# An antibody Fv against the birch Olee1-like protein

Our starting design is an antibody Fv that sits with both chains against the Olee1-like protein of Betula pendula. The structures and binding effects we follow are all computed, not measured.

The target: ESRFFVEGKVYCDNCRTQFVTKLSTYMKGAKVSLECRNREGGTLIYSSDSETDKSGTYRIPVDGDHEEEICEIALKKSSDPDCSEVSKDPFLKKSARISLTKNNGISTPVRLANPLGFMKKKPLPECAKALRELGMNPDDVIQ

The starting design: VH: QVQLVQSGAEVKKPGASVKVSCKAFGYTFTSYSIHWVRQAPGQGLEWVGWIYPGNNMKNYAQKFQGRVTMTRDTSISTAYMELSRLRSDDTAVYYCARYDNSDNKSDIWGQGTMVTVSS VL: DIQMTQSPSSVSASVGDRVTIACRASESIYTALNWYQQRPGKAPQLLIYAGASLQSGVPSRFSGSGSGTDFTLTINSLQPEDFATYYCQQSDGARYTFGGGTKLEIK

Structure prediction before any mutation:
Amino acid sequence: ESRFFVEGKVYCDNCRTQFVTKLSTYMKGAKVSLECRNREGGTLIYSSDSETDKSGTYRIPVDGDHEEEICEIALKKSSDPDCSEVSKDPFLKKSARISLTKNNGISTPVRLANPLGFMKKKPLPECAKALRELGMNPDDVIQ
Amino acid sequence: QVQLVQSGAEVKKPGASVKVSCKAFGYTFTSYSIHWVRQAPGQGLEWVGWIYPGNNMKNYAQKFQGRVTMTRDTSISTAYMELSRLRSDDTAVYYCARYDNSDNKSDIWGQGTMVTVSS
Amino acid sequence: DIQMTQSPSSVSASVGDRVTIACRASESIYTALNWYQQRPGKAPQLLIYAGASLQSGVPSRFSGSGSGTDFTLTINSLQPEDFATYYCQQSDGARYTFGGGTKLEIK
């Protein structure tokens, strides 16, 4: 019988970039859910809730093989009211897909999900410098 | 029908600039990023940069910083990539691709634009 | 920038063979890895996203695996249309990187 562990991190997106930067901070107590849905109708088949530890890490034990399902991690609730925005903008990521099958050649049961971030309502003052160091124009980020 | 249509082939001399266009059809232009990827003859794919038309957010590969500019005109659903100070090793096919940030995938590609830089 | 090392650079195989192509990231990219197929003279086409998720319309003989730094693309029971060049691409963070490509040739 297969048992997987999905591991990932939740961060505060202090610069509203939709990816981790040096100004991102990992969030303790953030709530996430693993959701697996069938491919045809999108019906929820499997669900498991979790919460991040002091390092911002969650770890979800998963029973069974979910090869025929689309599985993803979704943000559910921020632990920081100043960093709790989850936008419906398609550019903004609110879930991470993850493969939960032994039939894909992965030898370890631990599967690393993409980091997920709640957005800070207003970017930190330091974000302009951080974005320029990445080669981005700070004026193009804030919308 | 979802598609990206690029401008036609260009022949340029070293030191010139080129601006390639990428017009989007059949989807909400401001809801997906546009990535630019090039391929020199006989070579692999090389990522040039991305632009998000919804808010004009963008980033370029370090190799192209200072030489590439990506813009968009949302009124005509068109993205642009301009490369300046052209050299012979900029000869390549330049592709635009729609990028879905929710799934982190480039699912629709333009037909490519051949840019030839010859002395 | 994150470096992507793709191997082998080329492979010869026969119709019906099973082929595995590897891609290694210089640091963890979690599942932010895509696989593309490019036939000669054509634009690339997406096969696999998020490390192992199959794009709509792609045959089930294609599969992806991995998370973190080590990823593979597997083609079970090669078909004539599968002879092409394959690229991995990481999409973690602000800048993206392609692997060097793997040319899959007949015999």

Binder residues carry H: or L: for the heavy or light chain, and unprefixed residues belong to the target. Numbering runs sequentially along each chain, without an antibody scheme.

In CDR-H2, H:Trp50, H:Tyr52 and H:Met57 gather around Phe91. CDR-H3 makes polar contacts with Lys93 and Arg97. CDR-L1 lies along the stretch from Leu112 to Pro115, while CDR-L3 reaches Phe19 and Leu134. Each variant is built on the best design so far, the incumbent, and compared with it.

## L:R95M

L:Arg95 in CDR-L3 hydrogen-bonds to the backbone of Leu134. Methionine keeps a long side chain but removes the charge and the donor groups.

The mutation is predicted to be tolerated, and the starting design stays. The methionine only grazes Leu134, and the pose shifts, bringing H:Lys58 into a backbone hydrogen bond with Asp140. New contacts may offset those lost.

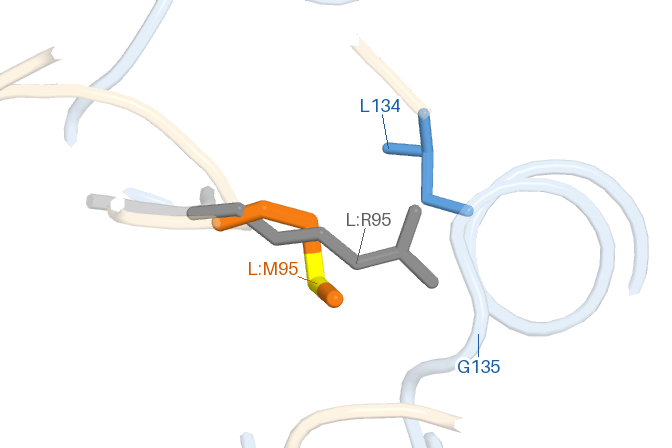
L:R95M beside Leu134 and Gly135, with the old side chain gray, the new one orange and target residues blue. In every panel, a dashed line is a polar contact in that particular model; a bond that most other predictions lack is treated as absent in the text.

## H:Y52R, H:N55K and H:M57F

All three lie in CDR-H2. H:Tyr52 hydrogen-bonds to Asp89 and rests against Phe91, H:Asn55 brushes Asp140, and H:Met57 contacts Thr17, Phe91, Met136 and Val141.

This variant is predicted to bind slightly more weakly, so we leave it behind. The arginine keeps Phe91 but loses Asp89, the lysine hardly engages, and the phenylalanine reaches Gln18 and Gln143 while leaving Met136. Losing the Asp89 bond may contribute, though we cannot separate the mutations.

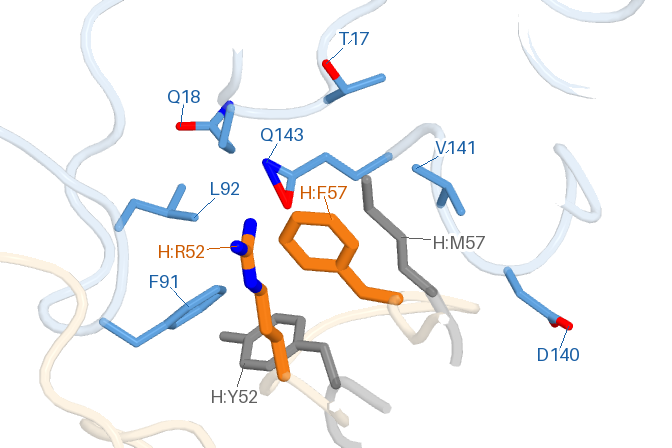
H:M57F and H:Y52R, with target residues including Thr17, Phe91 and Val141.

## L:Y30Q

The ring of L:Tyr30 in CDR-L1 lies against Leu112, Asn114 and Pro115. Glutamine replaces it with a flexible amide.

The change is predicted to be severely damaging and is dropped. The glutamine hydrogen-bonds to Tyr26 in a shifted pose, where L:Thr31 loses its bonds to Asn114 and H:Asp103 its salt bridge to Arg97. A broad ring here probably helps seat the whole Fv.

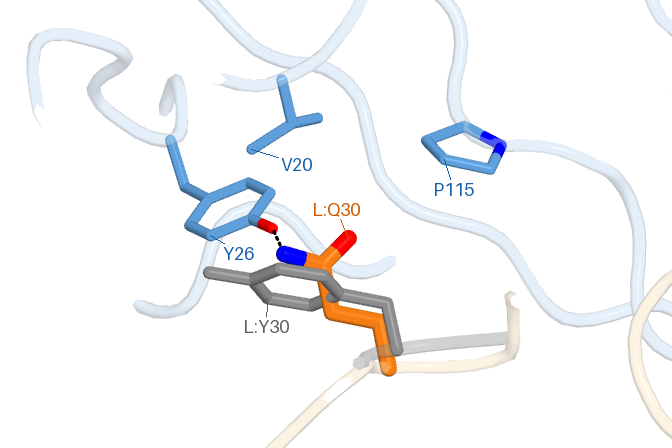
L:Y30Q near Val20, Tyr26 and Pro115, with the old binder superimposed on the new pose.

## H:N55K

Now H:Asn55, which only skims Asp140 from CDR-H2, becomes lysine on its own.

Predicted binding is essentially unchanged, and the incumbent holds. The lysine forms a salt bridge with Asp89 but also approaches the positive Arg16, so attraction and repulsion may cancel.

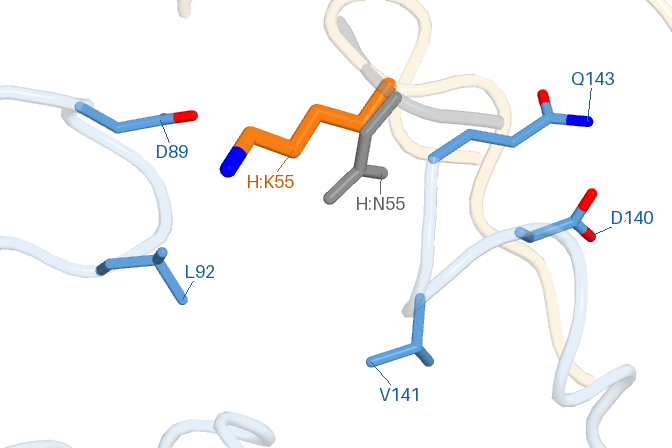
H:N55K, with target residues including Asp89, Asp140 and Val141.

## H:D103Y

H:Asp103 in CDR-H3 forms a salt bridge with Arg97. Tyrosine exchanges that charge for an aromatic ring.

The exchange is predicted to be tolerated, without displacing the incumbent. The tyrosine lies against Arg97. Aromatic rings often pair well with arginine's flat guanidinium group, which could make up for the missing salt bridge.

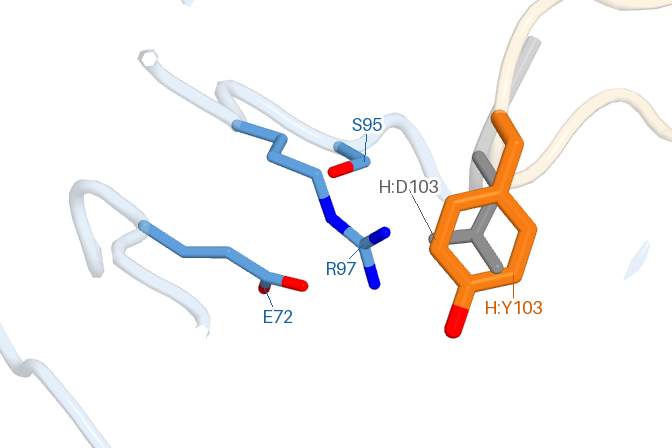
H:D103Y with Glu72, Ser95 and Arg97.

## L:Y30F

We return to L:Tyr30, against Leu112, Asn114 and Pro115, and remove only its hydroxyl.

This is predicted to be advantageous, and the variant becomes the incumbent. The phenylalanine keeps Pro115 and picks up Val20, while neighbouring L:Thr31 takes over contact with Leu112. Set beside the glutamine result, this suggests that the ring matters more than a polar tip on this largely nonpolar patch.

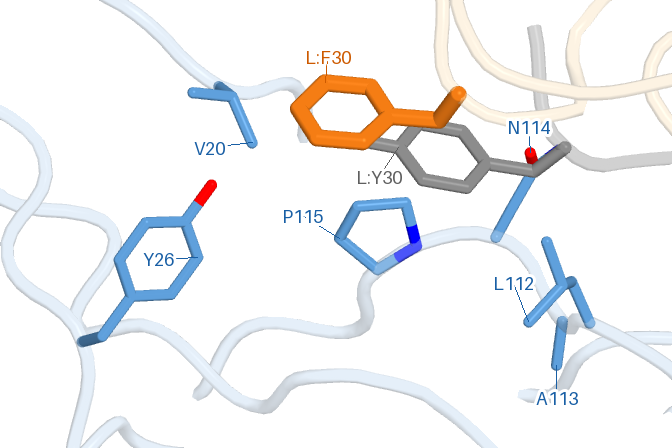
L:Y30F among target residues including Val20, Leu112 and Pro115.

## H:S31G

H:Ser31 in CDR-H1 makes glancing contact with Pro90. Glycine removes its side chain.

The predicted effect is neutral, so serine stays. The glycine just reaches Phe91, which gains contact with H:Thr28 and H:Tyr32 and loses its packing against H:Tyr52 and H:Asn101. That looks like an even trade.

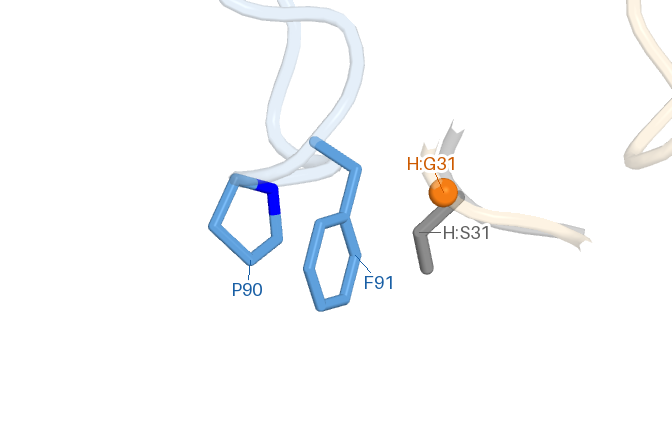
H:S31G next to Pro90 and Phe91.

## H:W50F, H:K58M and L:R95L

In the incumbent's CDR-H2, H:Trp50 rests on Met136 and H:Lys58 has no consistent target partner. L:Arg95 bonds to the Leu134 backbone. These mutations shrink a ring and remove two positive charges.

Together they are predicted to diminish binding sharply, and none is kept. No reliable pose emerges, so contacts cannot explain the result. Since methionine is tolerated in place of L:Arg95, we might suspect the missing tryptophan, but no variant isolates it.

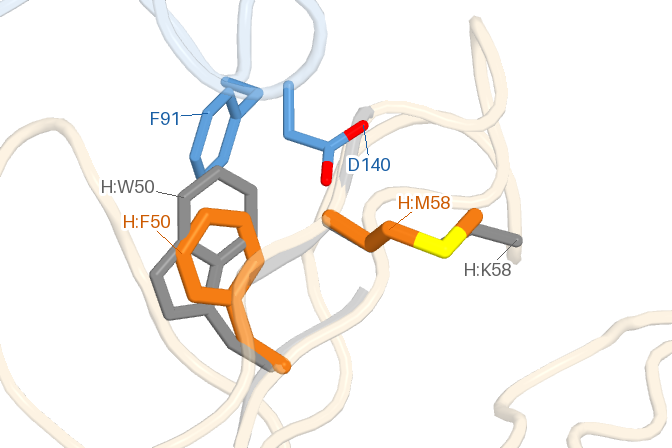
H:W50F and H:K58M with Phe91 and Asp140, the old binder overlaid on the new pose.

## H:Y52R, H:S102A and L:D92H

H:Tyr52 now lies against Asp89 and Phe91 and hydrogen-bonds to both. H:Ser102 in CDR-H3 grazes Lys93 and Ser95, and L:Asp92 in CDR-L3 grazes Gln18 and Phe19.

The variant is predicted to bind more weakly, and the incumbent stands. In a shifted pose, the arginine bonds to the Thr17 backbone, the alanine meets Lys93 and the histidine brushes Pro115. Both variants carrying H:Y52R lose the tyrosine's bond to Asp89 and fare worse, which implicates that mutation without proving it responsible.

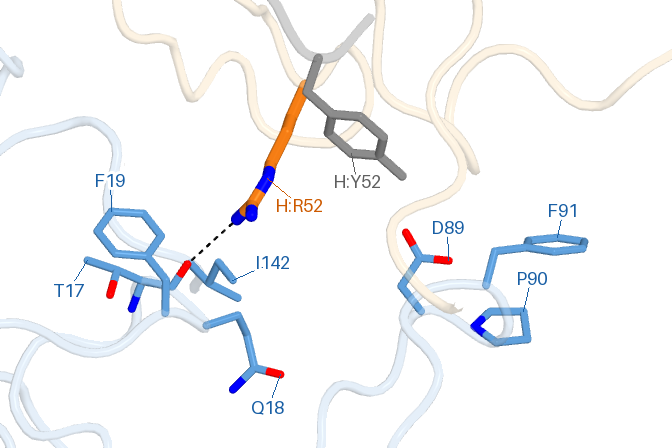
H:Y52R, with target residues including Thr17, Asp89 and Phe91.

## L:F30Y, L:T31S and L:D92H

L:Phe30, against Val20 and Pro115, reverts to tyrosine. L:Thr31, which touches Leu112 and hydrogen-bonds to Asn114, loses its methyl group. L:Asp92, at the fringe of Gln18 and Phe19, becomes histidine.

The combination is predicted to boost binding, and all three mutations enter the incumbent. The tyrosine spans Leu112 to Pro115, and the histidine also rests on Pro115. The serine bonds to the Leu112 backbone through both its own backbone and its hydroxyl, keeping a backbone bond to Asn114. Framework L:Ser67 bonds to Leu112 too. The smaller serine may let CDR-L1 fit closer to this strand, but the credit belongs to the set.

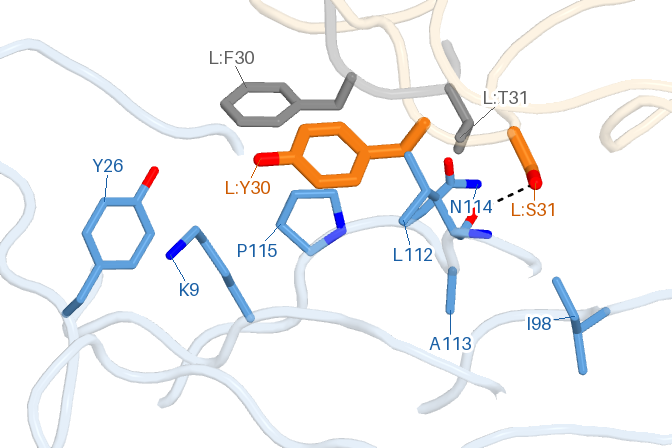
L:F30Y and L:T31S, with target residues including Leu112, Asn114 and Pro115.

## L:A52G

L:Ala52 in CDR-L2 lightly touches Ser99 and Asn104. Glycine takes away its methyl group.

This variant is predicted to bind more tightly and takes over as incumbent. The glycine backbone hydrogen-bonds to Ser99. Less bulk, or greater backbone freedom, probably allows the approach.

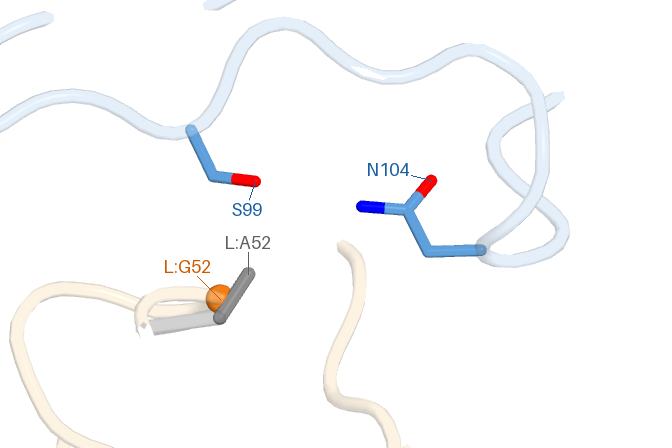
L:A52G beside Ser99 and Asn104.

## H:M57H, L:I29Y and L:A32S

H:Met57 sits among Thr17, Phe91, Met136 and Asp140. In CDR-L1, L:Ile29 skims Asn114 and L:Ala32 bonds to it through the backbone.

These mutations are predicted to be strongly damaging and are discarded. The pose is too uncertain for us to read new contacts. A polar ring may suit the methionine's site poorly, or added bulk may distort CDR-L1; we cannot tell which.

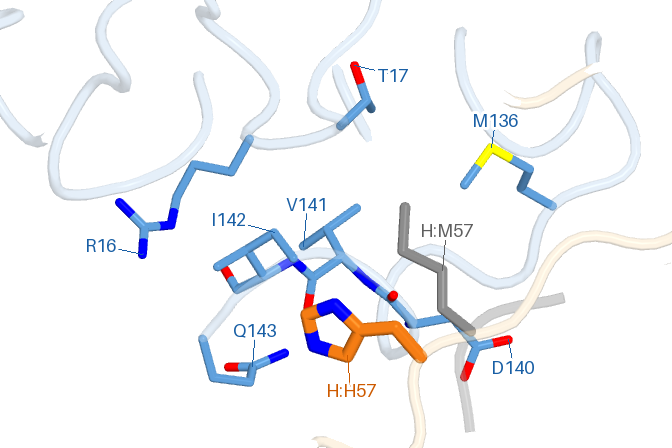
H:M57H, with target residues including Thr17, Met136 and Asp140.

## H:M57V

Here H:Met57 changes alone, putting a short, branched side chain where methionine reaches Thr17, Phe91, Met136 and Asp140.

Valine is predicted to diminish binding, so methionine remains. The valine contacts only Asp140 and Val141. Nearby, H:Trp50 loses Phe91 and H:Tyr52 loses its bond to Asp89. Hydrophobicity alone seems insufficient here, and reach probably matters too.

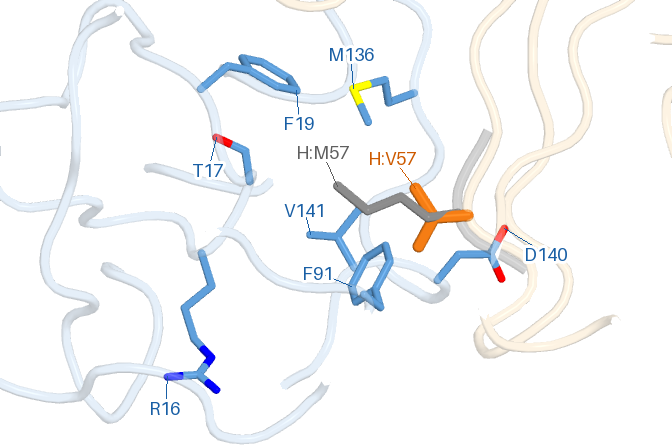
H:M57V, with target residues including Phe91, Met136, Asp140 and Val141.

## H:N55Y, H:S102Q and L:H92W

Three side chains grow. In the incumbent, H:Asn55 bonds to the Val141 backbone, H:Ser102 brushes Leu92, Lys93 and Ser95, and L:His92 rests on Pro115.

The set is predicted to be tolerated but is not carried forward. The tyrosine bonds to Asp89, the glutamine bonds to Lys94 and Ser95, and the tryptophan covers Val20 and Pro115. Meanwhile, L:Ser31 loses its backbone pairing with Leu112, and L:Gly52 its bond to Ser99. The gains and losses appear to balance.

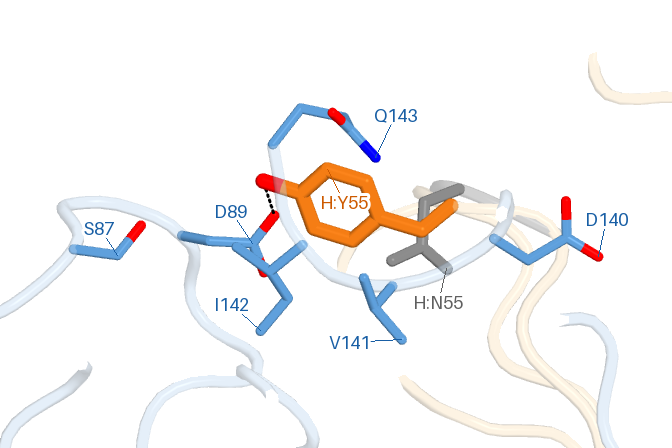
H:N55Y, with target residues including Asp89, Val141 and Ile142.

## H:N104Q

H:Asn104 in CDR-H3 hydrogen-bonds to Lys93. Glutamine carries the same amide one carbon farther out.

Little changes in predicted binding, and we keep the incumbent. The glutamine lies against Lys93 without the hydrogen bond, suggesting that packing can stand in for it.

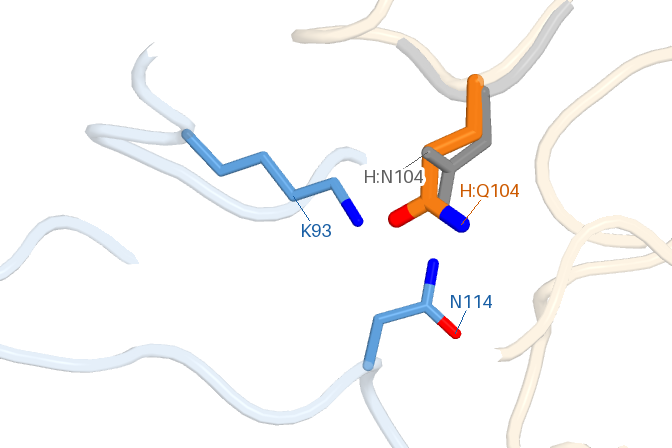
H:N104Q with Lys93 and Asn114.

## The resulting design

The best design overall carries L:T31S, L:A52G and L:D92H, with L:Tyr30 restored and the heavy chain unchanged. It is predicted to bind much more tightly than the start, and its interface is modelled with confidence.

Its sequence: VH: QVQLVQSGAEVKKPGASVKVSCKAFGYTFTSYSIHWVRQAPGQGLEWVGWIYPGNNMKNYAQKFQGRVTMTRDTSISTAYMELSRLRSDDTAVYYCARYDNSDNKSDIWGQGTMVTVSS VL: DIQMTQSPSSVSASVGDRVTIACRASESIYSALNWYQQRPGKAPQLLIYAGGSLQSGVPSRFSGSGSGTDFTLTINSLQPEDFATYYCQQSHGARYTFGGGTKLEIK

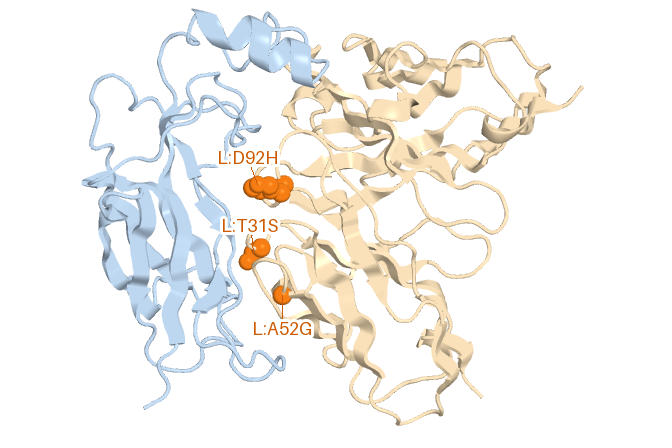
The whole final complex, with the target pale blue, the binder pale orange and side chains that differ from the start as orange spheres.

## What this target wants

The predictions favor a light chain that fits closely along Leu112 to Pro115. That means an aromatic ring at L:30, tyrosine or phenylalanine, and hydrogen bonds from L:31 and L:32 to this stretch. Serine at L:31 and histidine at L:92 are favored as a set with L:Tyr30. Glycine at L:52 helps on its own, apparently by offering its backbone to Ser99.

On the heavy chain, they favor keeping H:Trp50, H:Tyr52 and the long, nonpolar H:Met57 around Asp89, Phe91 and Met136, although only the methionine is tested alone. H:31, H:55, H:103, H:104 and L:95 each accept a substitution without predicted gain.

The predictions argue against trading the L:30 ring for an amide or shortening H:57 to valine. They also disfavor the combinations containing H:Y52R, H:W50F or H:M57H, where blame is less certain. Larger side chains offer no expected benefit when their new contacts come with the loss of existing backbone hydrogen bonds.